Substitutions in a minibinder against PhnG

The starting design is a 94-residue minibinder against PhnG, a phosphonate C-P lyase system protein from Alicyclobacillus. Structures and binding effects are all computational predictions, with no experimental measurements behind them.

Target sequence: MDTRQRTKILSEISLRELQPWMVQVKRMADIQVIKPPQMGLVMMRAKESVEQEVFNAGEVLVSECAVMVDGQLGYGVITEKDLERVHALAVLDAIFHANNSKWEALQKELDAWLLEQEGQQDESWRRDFAKIQRSLVNFDLLEEVDND

Starting design: NALPNLDIDLEIWSFPLPDGTLALEIEITINGDTFHVRIRIKKDGDEYTFEASIPGDGNGNIVLESVRFDDDGDLVLTFRNGDRTFELILRFLR

Predicted complex (target, then binder):
Amino acid sequence: MDTRQRTKILSEISLRELQPWMVQVKRMADIQVIKPPQMGLVMMRAKESVEQEVFNAGEVLVSECAVMVDGQLGYGVITEKDLERVHALAVLDAIFHANNSKWEALQKELDAWLLEQEGQQDESWRRDFAKIQRSLVNFDLLEEVDND
Amino acid sequence: NALPNLDIDLEIWSFPLPDGTLALEIEITINGDTFHVRIRIKKDGDEYTFEASIPGDGNGNIVLESVRFDDDGDLVLTFRNGDRTFELILRFLR
């Protein structure tokens, strides 16, 4: 599944669809807030190659949250004002990283649900993309990350 | 050459994947050309590792050549337009 398809799918998952999973998690463990749901900022700068000048390219508001569930840290980030949804995303991130066997059933159910959502949105995305009629240049460039 | 009219739209989304990683999806639109960048964020204990991929690119003359994190921890995207390049540098402020 390519990034374009996944980005569209993830952007369409609503708080209402996330809420049943949140109820299940809250029944099984306490959710400790590490970084409360809050607005953050992404600063954009541009640097052109000839003069090596750096220009401000703008700023984008984001929502972010960090939680702890059963000792597992989880993060959420989105580019919109939706503090409740970003909290839910952070909680689900923590659950997917959890190593405790009590989460295995929920993780399997979440995996199946996410794959189902991804498949449904993927077909909608393909219909919309076919309307644009551009062949994708499938260029997969892997860069070294986090190796200072 | 400067970027005189920076018509840049940015959409960022995070969601856990079935394999237990966090996907950070970044959609960048530059002068009507749309690019997608995926950064997989994997937790290993208290540390994060990042993997970036460019699964496809836009419809115009601009090509996304590379994605990396620099020494300051900023996400740096290098674009080429013909024989010129420019960098878009994203700093996440907490």
């Amino acid at each position: 599944m390519d990034t374009r398809q996944r980005t569209k799918i993830l952007s369409e998952i609503s708080l209402r669809e996330l809420q049943p999973w949140m109820v299940q998690v809250k029944r099984m463990a306490d959710i400790q807030v590490i970084k409360p749901p809050q607005m953050g900022l992404v600063m954009m700068r541009a640097k052109e190659s000839v003069e090596q000048e750096v220009f401000n390219a703008g700023e984008v508001l984001v929502s972010e949250c960090a939680v702890m569930v059963d000792g597992q840290l989880g993060y959420g980030v989105i580019t919109e004002k939706d503090l409740e949804r970003v909290h839910a995303l952070a909680v689900l991130d923590a659950i997917f990283h959890a190593n405790n066997s009590k989460w295995e059933a929920l993780q399997k159910e979440l995996d199946a649900w996410l794959l189902e959502q991804e498949g449904q949105q993927d077909e909608s995305w393909r219909r919309d993309f076919a309307k644009i009629q551009r062949s994708l240049v499938n260029f997969d460039l892997l860069e070294e990350v986090d190796n200072d | 050459n400067a970027l005189p009219n920076l018509d840049i739209d940015l959409e960022i989304w995070s969601f856990p994947l079935p394999d237990g990683t966090l996907a950070l999806e970044i959609e960048i639109t530059i002068n009507g050309d749309t690019f997608h960048v995926r950064i997989r964020i994997k937790k290993d204990g208290d540390e994060y590792t990042f993997e970036a991929s460019i699964p496809g690119d836009g419809n115009g003359n601009i090509v996304l050549e590379s994605v990396r994190f620099d020494d300051d921890g900023d996400l740096v995207l290098t674009f080429r337009n013909g024989d010129r390049t420019f960098e878009l540098i994203l700093r996440f402020l907490r």

The binder meets the target mainly through two strands. Strand 7 pairs its backbone with the target from L41 to S49, while strand 1 hydrogen-bonds to target V77 and T79 and reaches the nearby helices. Between them, binder I8, L10, L90 and F92 cover a hydrophobic patch of target V42, M44 and V60. Each design is built on and compared with the best so far, called the reference. Substituted residues are always the binder's.

The first design is W13Y + K43F + I54P + D57P. W13 rests against target S11 and I78, while the other sites are in loops with no lasting contact. The combination is predicted to improve binding and becomes the reference. The pose shifts, Y13 lies against target T7 and K8, and F43 reaches target I34 and L73. Binder L22, L24 and Y48 also gain contacts. Added nonpolar contact may explain the gain, though no single substitution can be credited.

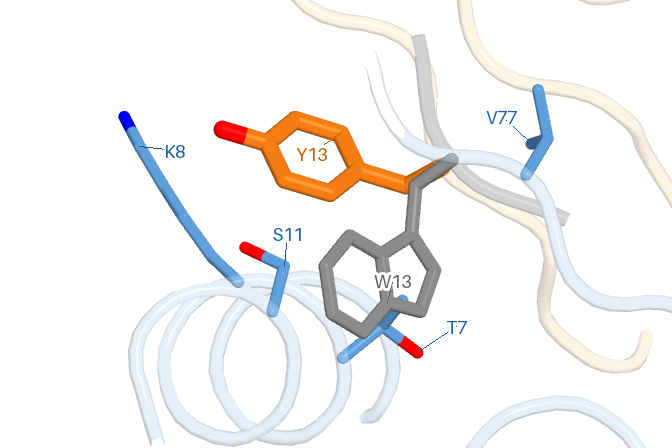
W13Y near target T7, K8, S11 and V77, with the old binder overlaid on the new pose, the old side chain gray, the new one orange and target residues blue. The close-ups each come from a single predicted structure, whose polar contacts are dashed; the description keeps to bonds found in a majority of the models.

T85G + E87L alters strand 7, where T85 hydrogen-bonds to target S49 and E87 pairs with the backbone of target K47. The modelled interaction gets weaker. Backbone pairing survives and L87 leans on K47, but the side-chain hydrogen bond to S49 is gone. That loss, or glycine's low strand propensity, may be responsible.

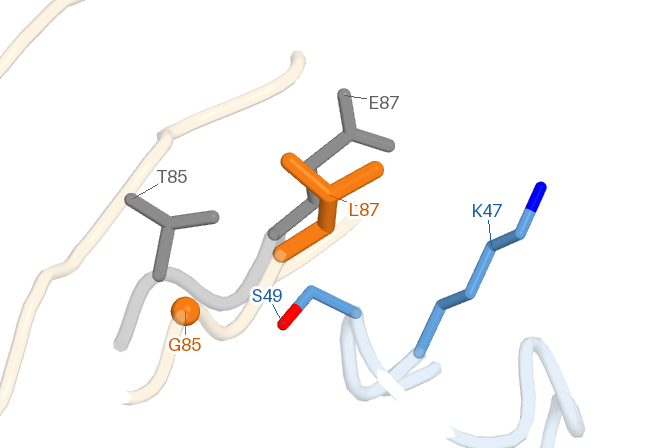
T85G and E87L beside target K47 and S49.

In E11D + F15Y + R84Y + R91E, the old E11 grazes target K8 and T79, F15 touches target T3, and R84 brushes target E48. R91 pairs with target M43, close to the like charge of target R45. This design is a much poorer predicted binder. It cannot be placed reliably on the target, so there are no contacts to explain the result.

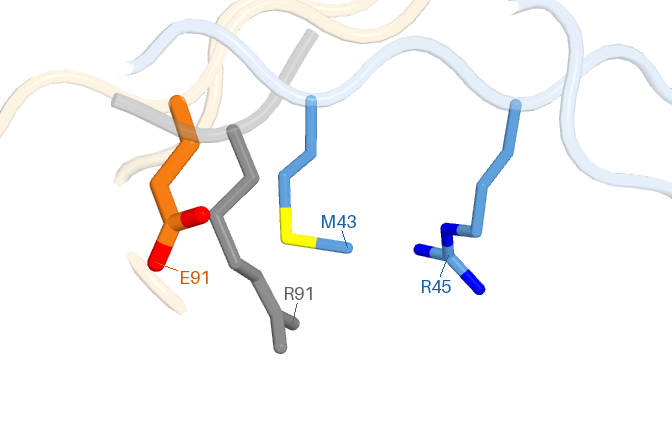
R91E near target M43 and R45, with the variant overlaid on the earlier pose.

Next comes L3Y + N5D + Y13Q + L88Y. L3 sits against target A46 and E48, Y13 against target T7 and K8, and L88 lightly against target M44, R45 and A57; N5 has no regular partner. The set is computed to be strongly unfavorable, and no dependable pose emerges. Removing the ring at 13 or crowding position 88 could contribute, but neither can be checked.

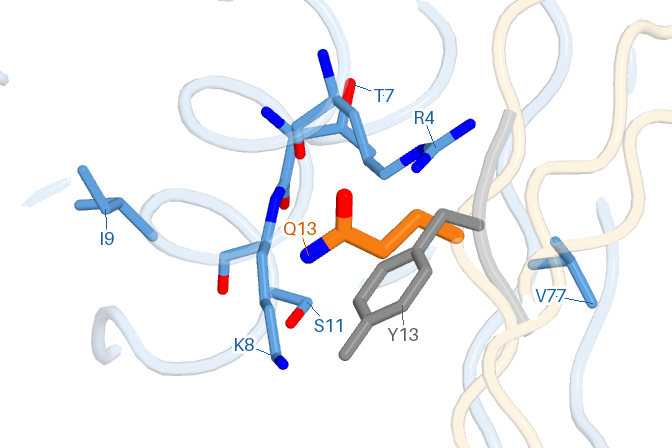
Y13Q near target R4, T7, K8 and S11, with the variant overlaid on the earlier pose.

E11D + P16A + L22I + Y48P replaces the lightly engaged E11, along with P16 against target T3 and H97, L22 against target L73 to Y75, and Y48 against target K35, A66 and Y75. The result is expected to be a stronger binder and is carried forward. D11 hydrogen-bonds to target T79, and the backbone of A16 to H97. I22 keeps L73 and Y75, while P48 has no persistent contact. Alanine has the backbone NH that proline lacks, and the new hydrogen bonds may outweigh the lost packing.

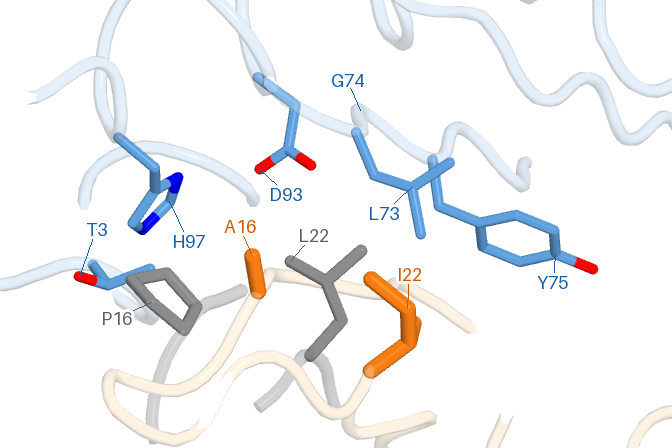
L22I and P16A among target T3, L73, G74, Y75, D93 and H97.

D11W + F15L + L90M + L93D acts on both strands. D11 bonds to target T79, F15 covers target T3 and R4, L90 covers target V42 and M44, and L93 covers target L41 and M43. These substitutions are predicted to impair binding. In a shifted pose, L15 keeps its partners, but W11 makes only glancing contact, M90 loses M44 and D93 loses its packing with L41. Thinner hydrophobic coverage is a plausible cause.

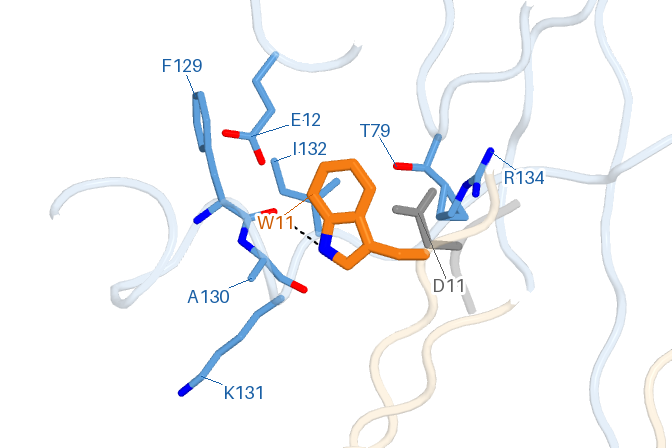
D11W near target E12, T79 and I132.

T85A + F86Y + L88D + R91T stays within strand 7. T85 bonds to target S49, F86 lies against target E48, L88 skims target M44, R45 and A57, and R91 sits near R45. The modelled interaction gets much weaker. The pose moves, Y86 keeps E48 and T91 gains a hydrogen bond to R45, but A85 loses the side-chain bond to S49. D88 puts a charge beside nonpolar M44, which may be costly.

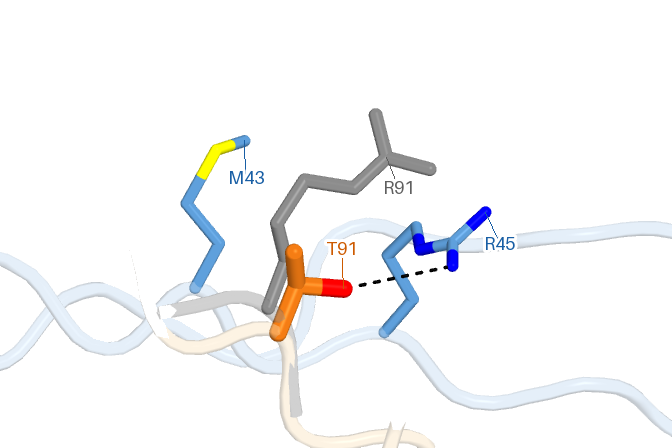
R91T beside target M43 and R45.

With D11Y + Y13E, the residues replaced are the aspartate bonded to target T79 and the tyrosine lying along target R4, T7 and K8. The pair is computed to be highly unfavorable. Y11 bonds to target S11 instead, and E13 retains only K8, hydrogen-bonding to its backbone. Although this helix is positively charged, it seems better served by a broad ring than by an acid at 13.

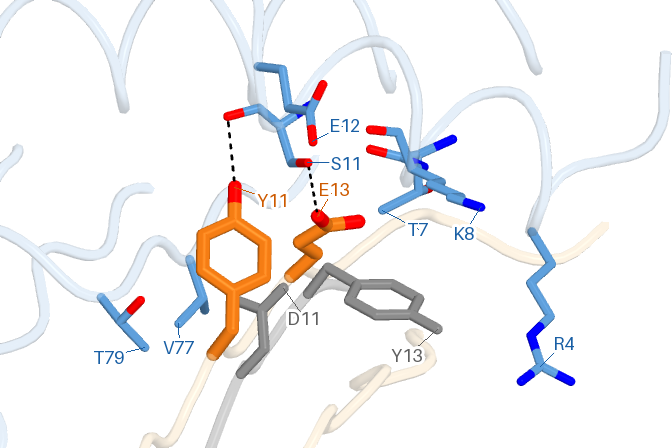
Y13E and D11Y near target R4, T7, K8, S11 and T79.

S14G + D19N changes a serine that hydrogen-bonds to target T7 and the backbone of target Y75, plus a loop residue with no settled contact. The design is a better predicted binder and takes over as the reference. G14 only skims T7 and Y75 to V77, N19 stays unengaged, and binder A16 gains target L73. Dropping the side chain may let strand 1 settle more comfortably, although the charge removed at 19 could also matter.

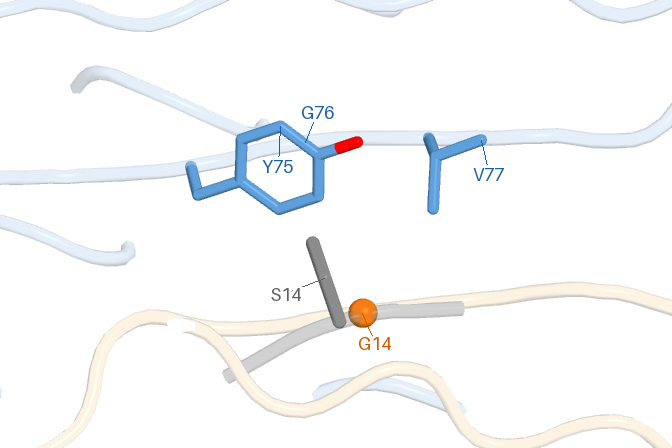
S14G beside target Y75, G76 and V77.

G14Q + L24M + I89V + R94K involves that glycine, L24 against target Y75, I89 against target R45, and R94, which forms a salt bridge with target E64. A much weaker binder is expected. Q14 fits against Y75 and target V77, but binder F15 loses target R4 and T7. M24 leaves Y75, V89 keeps only its backbone pairing, and the salt bridge disappears. Bulk at 14 may disturb strand 1, though the other losses offer equally good explanations.

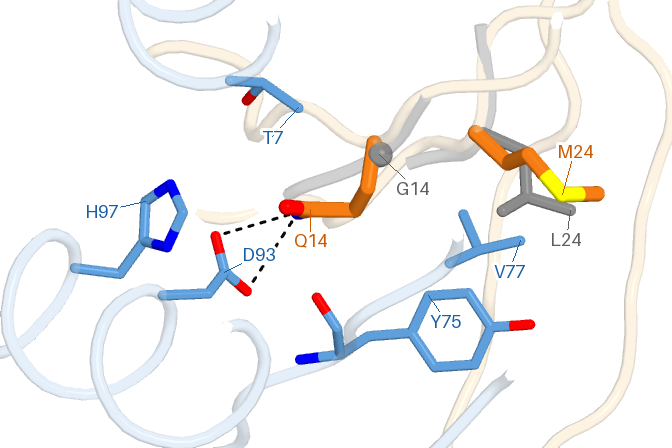
G14Q and L24M near target T7, Y75 and V77, with the old binder overlaid on the new pose.

The next design is L3E + F15Y + A16P + F92H. L3 contacts target A46, E48 and F55, F15 lies along target T3, R4 and T7, A16 bonds through its backbone to target D93 and H97, and F92 covers target V42. It is a poorer predicted binder. Y15 preserves its contacts, but E3 disengages, P16 loses the backbone bonds and H92 hardly reaches V42. The target E64 salt bridge also goes. The cost probably comes from losing both nonpolar cover and hydrogen bonds.

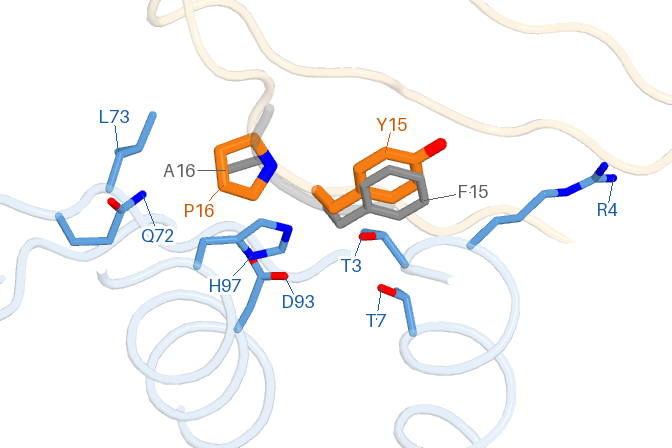
F15Y and A16P near target T3, R4, T7, L73, D93 and H97.

Y13W + G14T + I89V + L93A changes Y13 on the target's first helix, G14 near target Y75 to V77, I89 against target R45, and L93 against target L41 and M43. This is predicted to impair binding severely. W13 and V89 keep their partners in a shifted pose, T14 presses against Y75 and V77, and A93 retains only backbone pairing. Crowding at 14 and lost reach at 93 are both plausible causes.

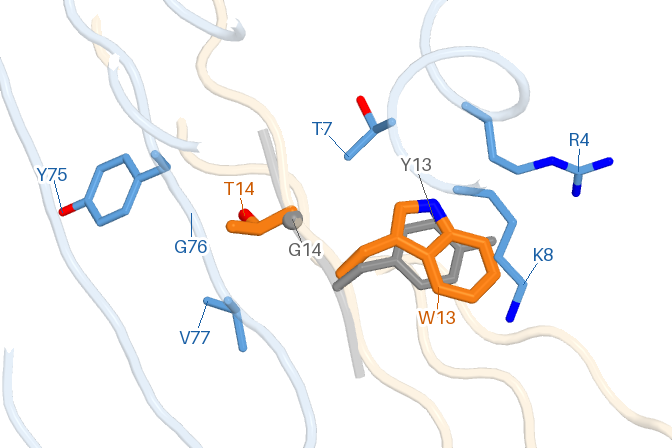
Y13W and G14T near target R4, T7, K8, Y75 and V77.

D11K + L24R + R91E + L93R alters the charge at every site. D11 bonds to target T79, L24 touches target Y75, R91 pairs with target M43, and L93 covers target L41 and M43. The modelled interaction gets stronger, making this the reference. K11, R24 and E91 form salt bridges with target E12, E64 and R45, respectively, while binder R94 gives up E64. R24 also lies against Y75 and hydrogen-bonds to it, and R93 still covers M43. Charge matching probably helps, with arginine's long side chain preserving some packing. R91E also appeared in a much poorer design, so it does not ensure a gain.

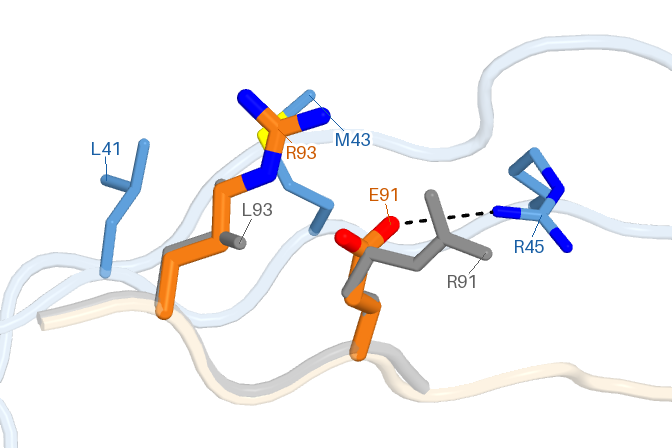
R91E and L93R beside target L41, M43 and R45.

F15Y + T78R pairs a ring lying along target T3, R4 and T7 with a site that has no stable contact. Predicted binding is essentially unchanged, and the reference stays. Y15 keeps the same partners and R78 finds none. The hydroxyl appears tolerated, suggesting that the earlier losses involving F15Y arose from its companions.

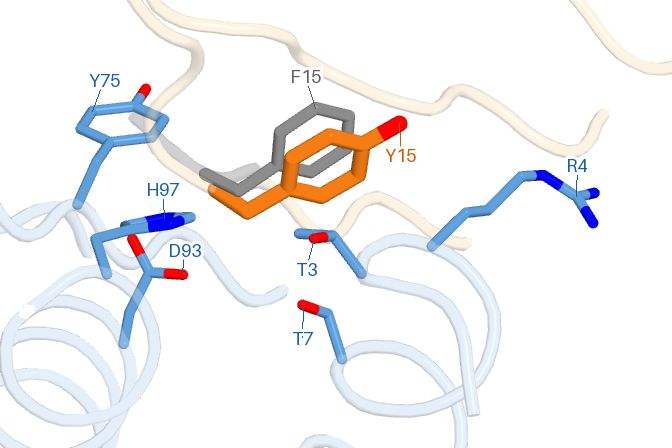
F15Y near target T3, R4, T7 and H97.

In E87W + I89T, both sites pair with the target backbone, at K47 and R45, and I89 also lies against R45. The design is expected to be a far weaker binder. With no trustworthy pose the cause is unclear, although a bulky ring and a smaller polar residue could unsettle this strand.

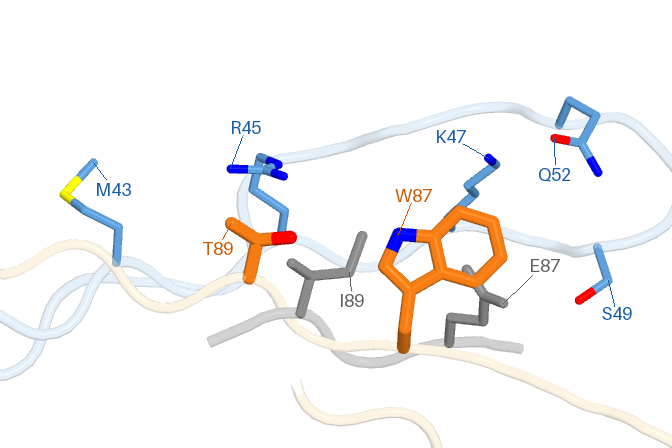
E87W and I89T near target R45, K47 and S49, with the variant overlaid on the earlier pose.

L10M + I12V + L90Q + E91L changes L10 on target V42, M44 and V60, I12 on target V77 and T79, L90 on V42 and M44, and E91 bridging to target R45. The combination is computed to be very unfavorable. M10 keeps its partners and V12 gains some, but Q90 only brushes the patch and L91 cannot form the salt bridge. A polar amide over this hydrophobic surface is a likely liability.

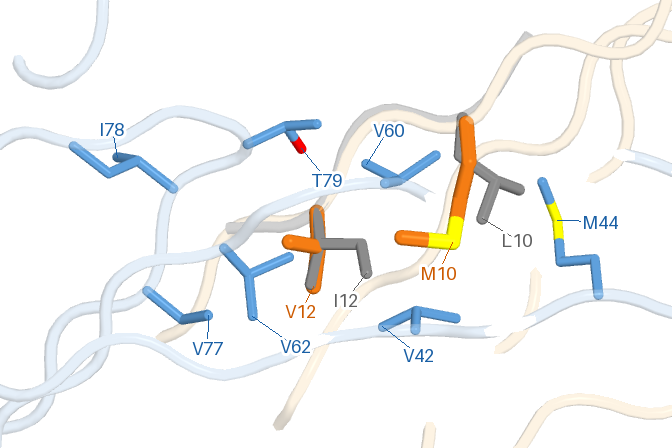
I12V and L10M near target V42, M44, V60, V62, V77 and T79.

A23G + R24V + L90K + R94E replaces A23 at the edge of target Y75, R24 bound to Y75 and target E64, L90 on target V42 and M44, and R94 near target K35. The result is a far poorer predicted binder. The pose shifts, G23 and V24 merely graze Y75, K90 loses M44, and binder E87 unpairs from target K47. E94 removes a like-charge approach but gains no salt bridge. Losing R24's interactions and placing a charge on the patch probably both hurt.

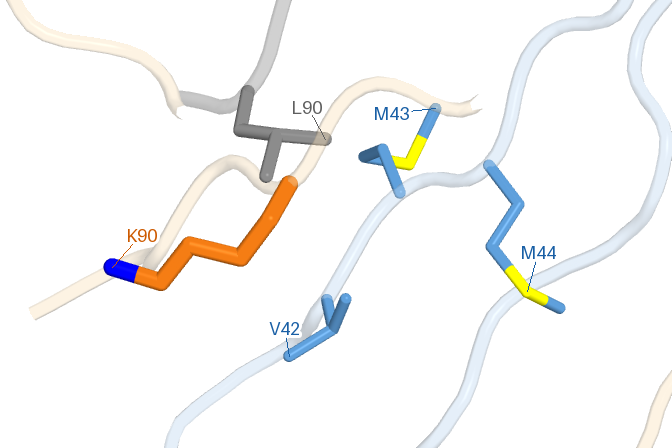
L90K beside target V42, M43 and M44.

A23L + E91D changes the alanine skimming target Y75 and the glutamate bridging to target R45. The modelled interaction stays about the same, and the design is not adopted. L23 remains peripheral, while D91 keeps its backbone pairing with target M43 but loses the salt bridge. Binder A16 gains a contact, and R24, L90 and R93 each lose some packing. The contacts do not explain the even outcome, but the bridge at 91 appears dispensable.

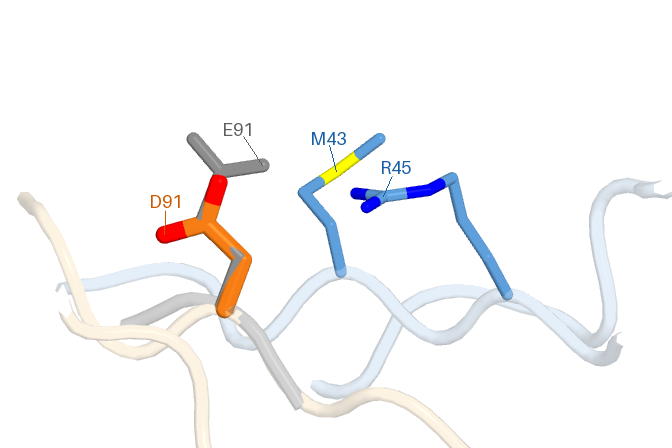
E91D beside target M43 and R45.

The best design overall is the one produced by D11K + L24R + R91E + L93R. It also carries W13Y, S14G, P16A, D19N, L22I, K43F, Y48P, I54P and D57P. Its interface is confidently modelled, and it is expected to be a much stronger binder than the start.

Final design: NALPNLDIDLKIYGFALPNGTIAREIEITINGDTFHVRIRIKFDGDEPTFEASPPGPGNGNIVLESVRFDDDGDLVLTFRNGDRTFELILEFRR

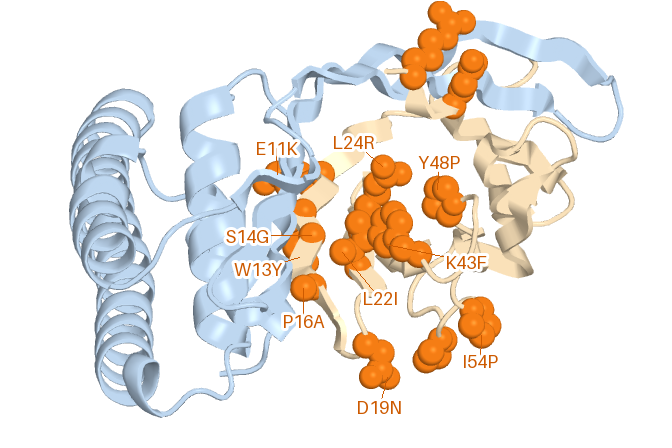
The whole final complex, with the target pale blue, the binder pale orange and side chains that differ from the start as orange spheres.

The predictions favor a binder that keeps strand 7 paired with target L41 to S49 and covers target V42, M44 and V60 with hydrophobic side chains at 10, 90 and 92. Leucine is preferred at 90, where designs with methionine, glutamine or lysine all fare worse. Threonine at 85 supplies a hydrogen bond to target S49, isoleucine at 89 lies against target R45, and a long side chain at 93 covers target M43.

On strand 1, they favor tyrosine at 13 and phenylalanine or tyrosine at 15 against the target's first helix, glycine at 14, and a residue with a backbone NH at 16 near target D93 and H97. Complementary charges suit the surrounding surface: lysine at 11 for target E12, arginine at 24 for target E64 and Y75, and glutamate or aspartate at 91 near target R45.

The changes to avoid are polar or charged groups on the hydrophobic patch, loss of the ring at 13, bulk at 14, proline at 16, and disruptive substitutions from 85 to 89. Because every design combines substitutions, each preference for a single position remains an inference.